Target, a class E sortase from Actinomycetota: MRARAEAGEPLGRVRMPTIGVSTVFVEGTDTDSLRSGPGHYPGTPLPGARGTVAIAGHRTTYGAPFRKLDRLRRGHRVQVETSYGRFTYTVERIQIVAPTALWVTRRVGHDRLVLTACHPLYSAAQRIVVFARLTGSKPR

Starting design, an 82-residue minibinder: NLTEAERAFIYTGQEEGLIERLDHLIKKMKKVNKKEVKKYVKELKKEGMKDIMLKVVNDMLKEAKDKKAREFLEEILKEVKK

All structures and effects on binding described here come from a computational model, not from measurement.

## Mutant 1

Q: What happens with G17->A and I19->T in the binder's first helix?

A: The pair is predicted to be plainly deleterious. A17 rests against target A124, which glycine only grazed, while T19 keeps isoleucine's contact with target Y62 but loses H58. The smaller, more polar threonine may cover these rings less well, though either edit could be responsible.

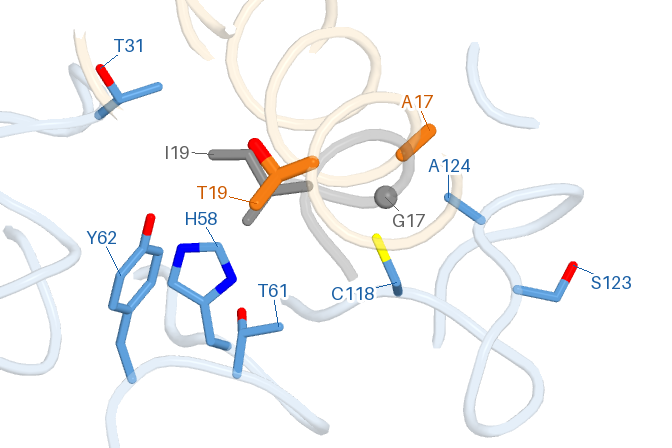
G17->A and I19->T near target H58, Y62 and A124, with old side chains gray, new ones orange and target residues blue. These views use one predicted model apiece and draw its polar contacts as dashes; the text goes by what most predictions agree on, which may be fewer bonds.

## Mutant 2

Q: How does A5->P fare, near the start of that helix?

A: It is predicted to be neutral. Proline keeps alanine's contact with target T105 and adds G43 and T44. A helix's first turn often tolerates proline, but the added contacts bring no clear gain, so A5 stays.

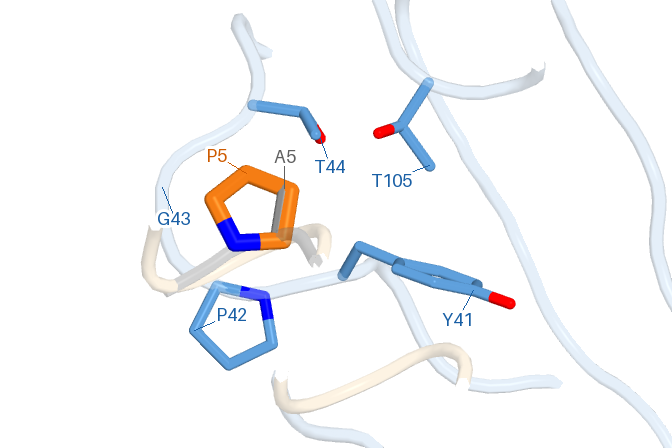
A5->P beside target G43, T44 and T105.

## Mutant 3

Q: What does H24->E do, farther along the helix?

A: The mutant ranks far lower. Both side chains touch target Y122, but a carboxylate probably suits that aromatic ring less well than histidine does. Binder E20 also loses its hydrogen bond to target H58.

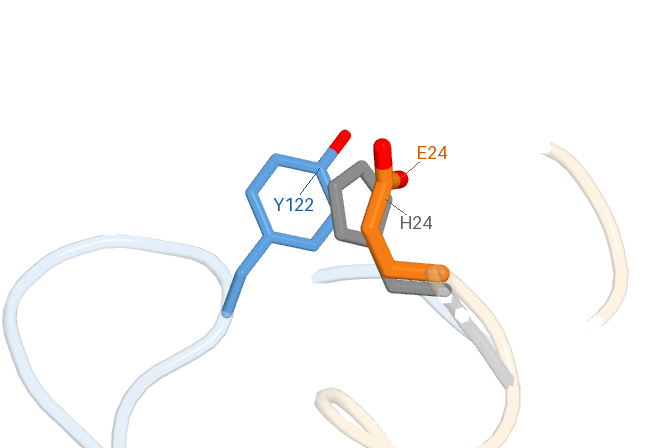
H24->E beside target Y122.

## Mutant 4

Q: How do E6->H and F9->I fare together?

A: They are predicted to be strongly deleterious. Binder E6 lay against target L102 and formed a salt bridge with R106, while binder F9 nestled among target Y41, P99, A101, V104, T116 and R127. The mutant cannot be placed reliably, so its contacts are unknown and neither edit can be singled out.

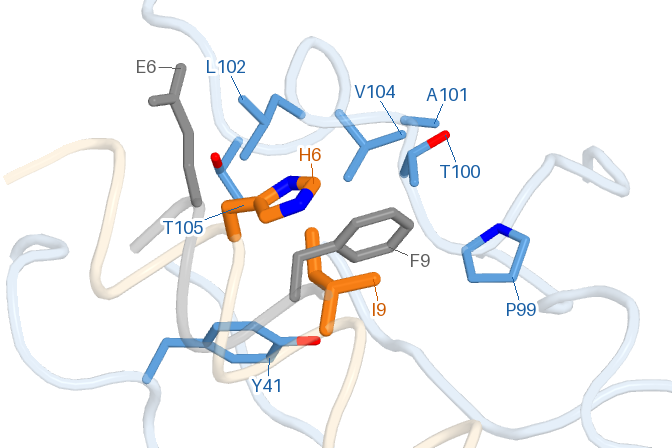
E6->H and F9->I near target Y41, L102 and V104.

## Mutant 5

Q: What is the effect of E20->I?

A: This mutant ranks clearly lower. Glutamate hydrogen-bonded to target H58 and T60 and to the backbone of R59 and T60. Isoleucine touches target T60 and Y122, but its side chain cannot hydrogen-bond, which probably leaves this polar loop poorly satisfied.

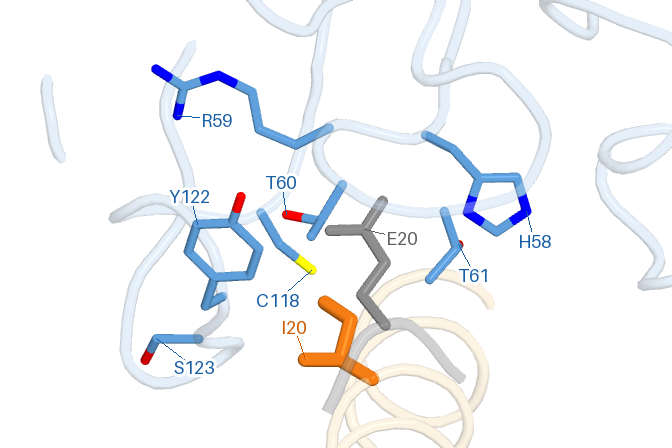
E20->I beside target H58, R59, T60 and Y122.

## Mutant 6

Q: How does the design respond to H24->I?

A: The predicted effect is severely deleterious. Histidine lay against target Y122, and with isoleucine the model finds no dependable binding arrangement. Since glutamate also fares badly, a flat ring may matter more here than hydrophobicity alone.

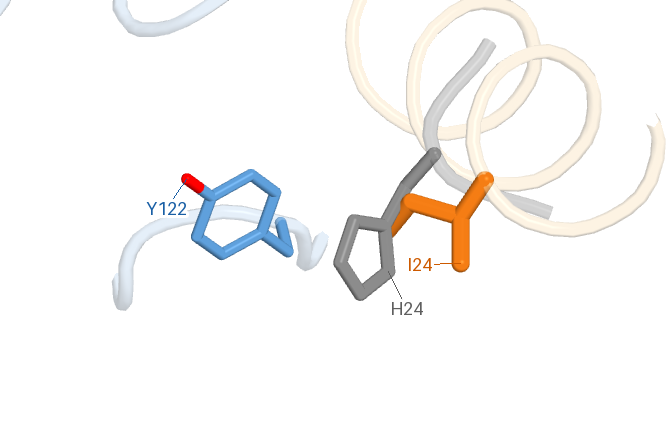
H24->I beside target Y122.

## Mutant 7

Q: What follows from G13->I, midway along the first helix?

A: It ranks distinctly lower. Glycine only brushed target C118, A124 and R127, whereas isoleucine presses against R127. A branched side chain may crowd a spot where the helix runs close to the target.

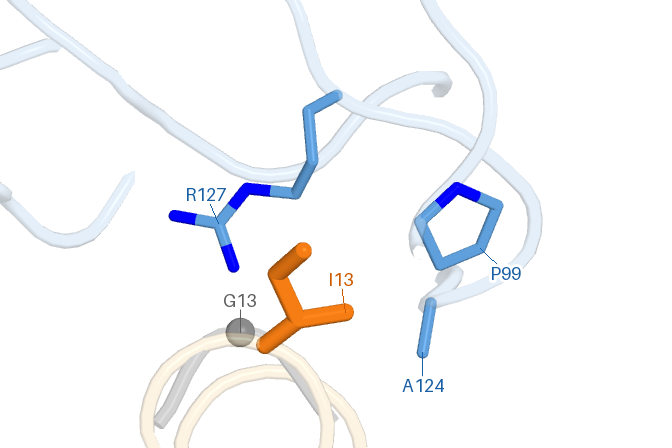
G13->I near target A124 and R127.

## Mutant 8

Q: What does I19->A do?

A: It is predicted to be highly deleterious. Isoleucine lay against target H58 and Y62, while alanine only skims H58 and T61. New hydrogen bonds from binder E15 and E16 do not compensate. Together with mutant 1, this suggests that the position needs hydrophobic bulk.

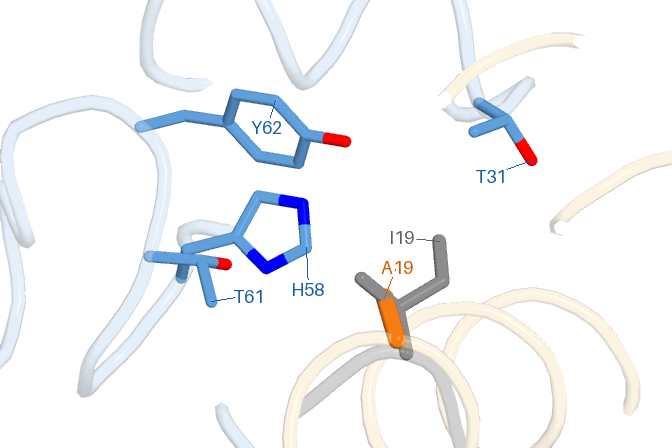
I19->A near target H58, T61 and Y62.

## Mutant 9

Q: What comes of A8->R in the first helix with E63->F in the third?

A: The pair ranks clearly higher and becomes the best design so far. Arginine keeps alanine's contact with target Y41, reaches P42, and hydrogen-bonds to both the side chain and backbone of T29. F63 lies against target R35, as glutamate did, perhaps offering its ring to the positive charge. Binder K62 also gains a salt bridge with target D32. The credit cannot be divided, and both edits carry forward.

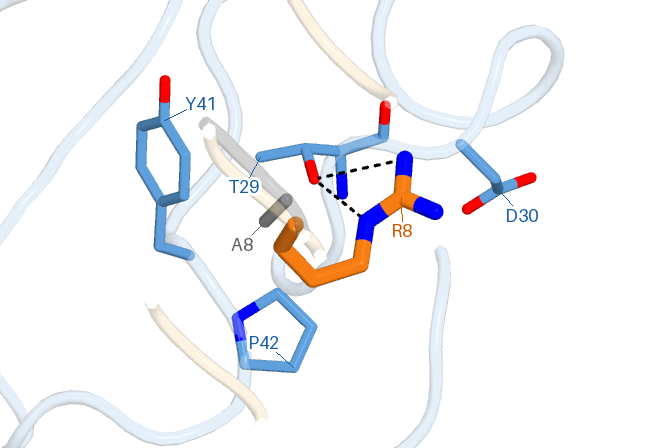
A8->R beside target T29, Y41 and P42.

## Mutant 10

Q: How do L2->I, in the binder's opening loop, and T12->V fare?

A: Together they are predicted to be plainly deleterious. I2 contacts target L102 more firmly than leucine did. V12 touches target T29 and Y41 but lacks the hydroxyl that bonded to T29, and binder R8 loses its hydrogen bonds there too. Losing this polar network is a plausible cause, though the edits are not separated.

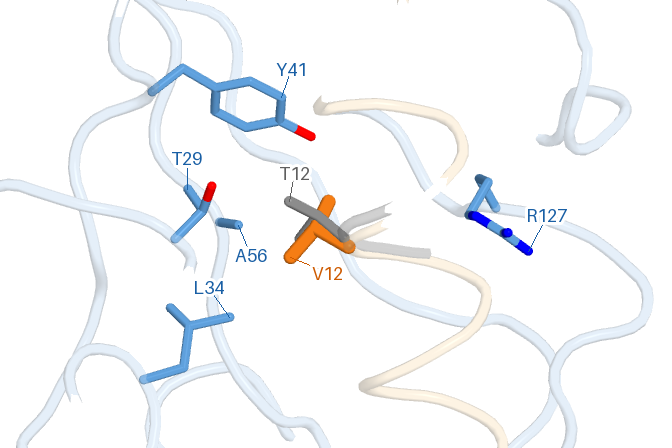
T12->V beside target T29 and Y41.

## Mutant 11

Q: What happens when E6->H is paired with F63->Y?

A: The mutant ranks much lower. Binder E6 rested on target L102 and binder F63 on target R35, but no trustworthy placement emerges for their replacements. Suspicion falls on E6->H, which is shared with mutant 4, though that is only an inference.

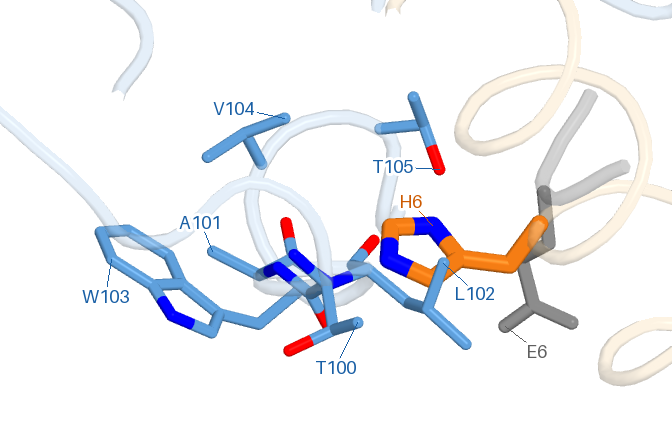
E6->H near target L102 and T105, laid onto the earlier design's pose.

## Mutant 12

Q: What is the effect of F9->L?

A: It is predicted to be clearly deleterious. Leucine keeps target Y41, V104 and a backbone hydrogen bond to R127, and adds L102, but no longer nestles against A101, T116 or R127. The larger phenylalanine ring seems to fill this pocket better.

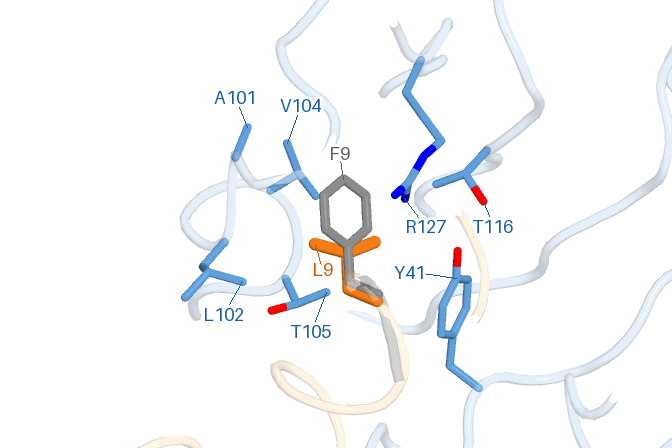
F9->L among target Y41, A101, V104, T116 and R127.

## Mutant 13

Q: And F9->L combined with H24->R?

A: This pair ranks far below the best design so far. L9 behaves as in mutant 12, so the extra drop points to R24, which scarcely reaches histidine's partner, target Y122. Binder E20 also loses hydrogen bonds to target H58 and R59, suggesting that position 24 helps seat its neighbor.

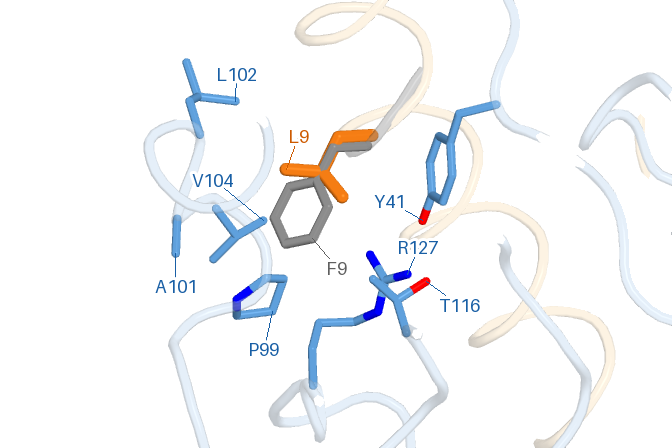
F9->L near target Y41, L102 and V104.

## Mutant 14

Q: What does E6->R do?

A: The prediction is strongly deleterious. Glutamate sat against target L102, and the arginine mutant has no reliably modelled position. Target R106, which paired with E6 in the starting design, might repel a positive charge. Both histidine mutants also rank far lower, so the acid itself may matter.

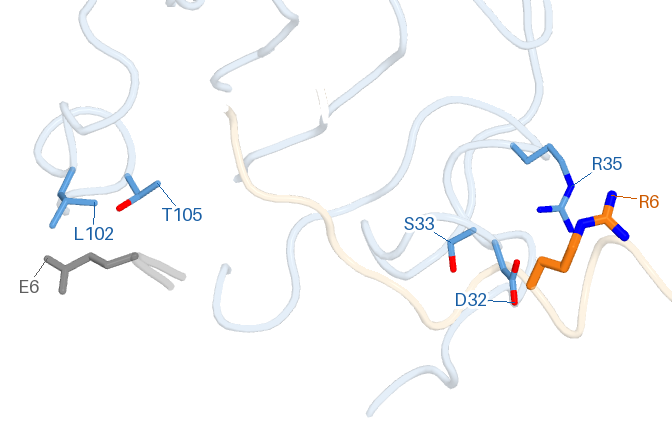
E6->R with target D32, R35 and L102, laid onto the earlier design's pose.

## Mutant 15

Q: How do E15->K and F63->Y fare?

A: They are predicted to be neutral, and neither is kept. Lysine largely gives up glutamate's contact with target T31, while tyrosine lies against target R35 as phenylalanine did. Either ring appears acceptable, which strengthens the case against E6->H in mutant 11.

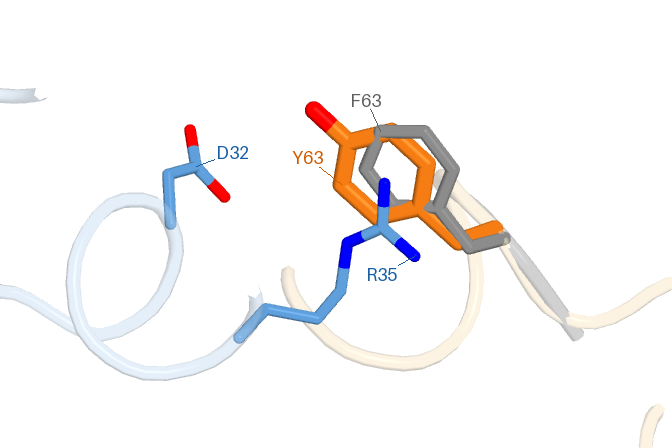
F63->Y beside target D32 and R35.

## Mutant 16

Q: What results from H24->F with L25->M?

A: The ranking is about unchanged, so H24 and L25 stay. Phenylalanine preserves the contact with target Y122, and neither leucine nor methionine steadily touches the target. Set against glutamate, isoleucine and arginine, this supports a preference for an aromatic ring at position 24.

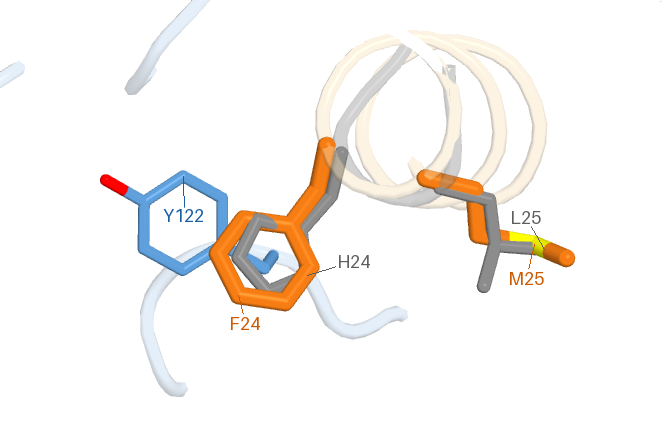
H24->F and L25->M with target Y122.

## Mutant 17

Q: What does Q14->I do in the first helix?

A: It is predicted to be clearly beneficial and is carried into the best design so far. Neither side chain has a lasting contact with the target, so the contacts do not explain the gain. Isoleucine might improve packing within the binder.

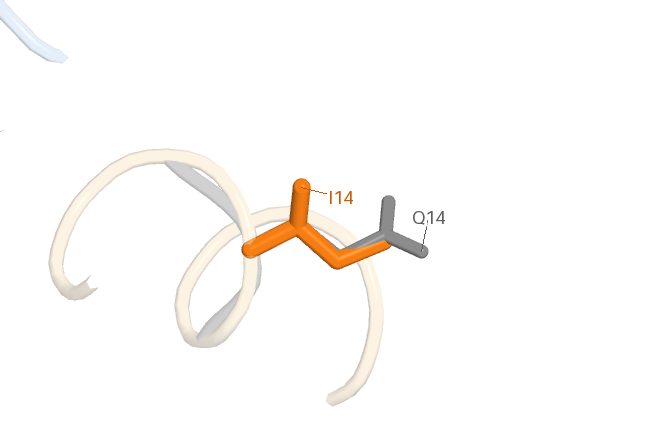
Q14->I, with no target residue close enough to be drawn.

## Mutant 18

Q: What is the effect of R21->K?

A: The mutant ranks plainly higher, and the edit is kept. Both side chains merely graze target Y122. Elsewhere, binder E4 gains a hydrogen bond to the backbone of target G43 and binder E20 gains contact with target T61, while binder E16 loses a hydrogen bond to target C118. Any benefit is probably indirect.

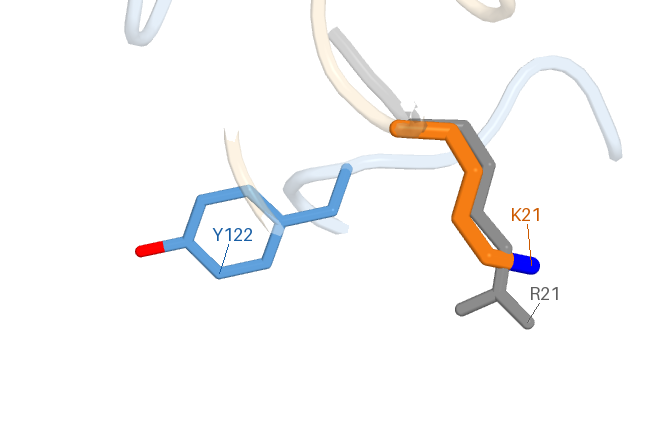
R21->K near target Y122.

## The resulting design

The best design overall carries A8->R, Q14->I, R21->K and E63->F. It ranks far higher than the start, and its interface is predicted with confidence.

Final sequence: NLTEAERRFIYTGIEEGLIEKLDHLIKKMKKVNKKEVKKYVKELKKEGMKDIMLKVVNDMLKFAKDKKAREFLEEILKEVKK

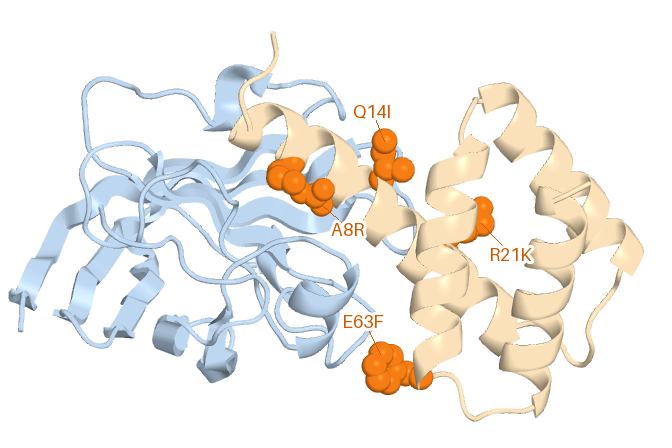
The final complex, with the target pale blue, the binder pale orange and side chains that differ from the start as orange spheres.

## What this target wants

The predictions favor a binder whose first helix carries most of the interface. Its hydrophobic anchors are F9, in the pocket lined by target Y41, V104, T116 and R127, and I19, against target H58 and Y62. Position 24 does best with a ring, histidine or phenylalanine, against target Y122.

The favored polar residues are E6 near target L102 and R106, and E20 bonding to the target's H58–T60 loop. Binder R8 and T12 at target T29, and an aromatic position 63 at target R35, also appear useful, though they were tested only in paired edits. I14 and K21 are favored without a clear explanation from direct contacts.

The predictions argue against smaller side chains at binder positions 9 and 19, bulk at 13, histidine or arginine at 6, a hydrophobic replacement at 20, and non-aromatic residues at 24.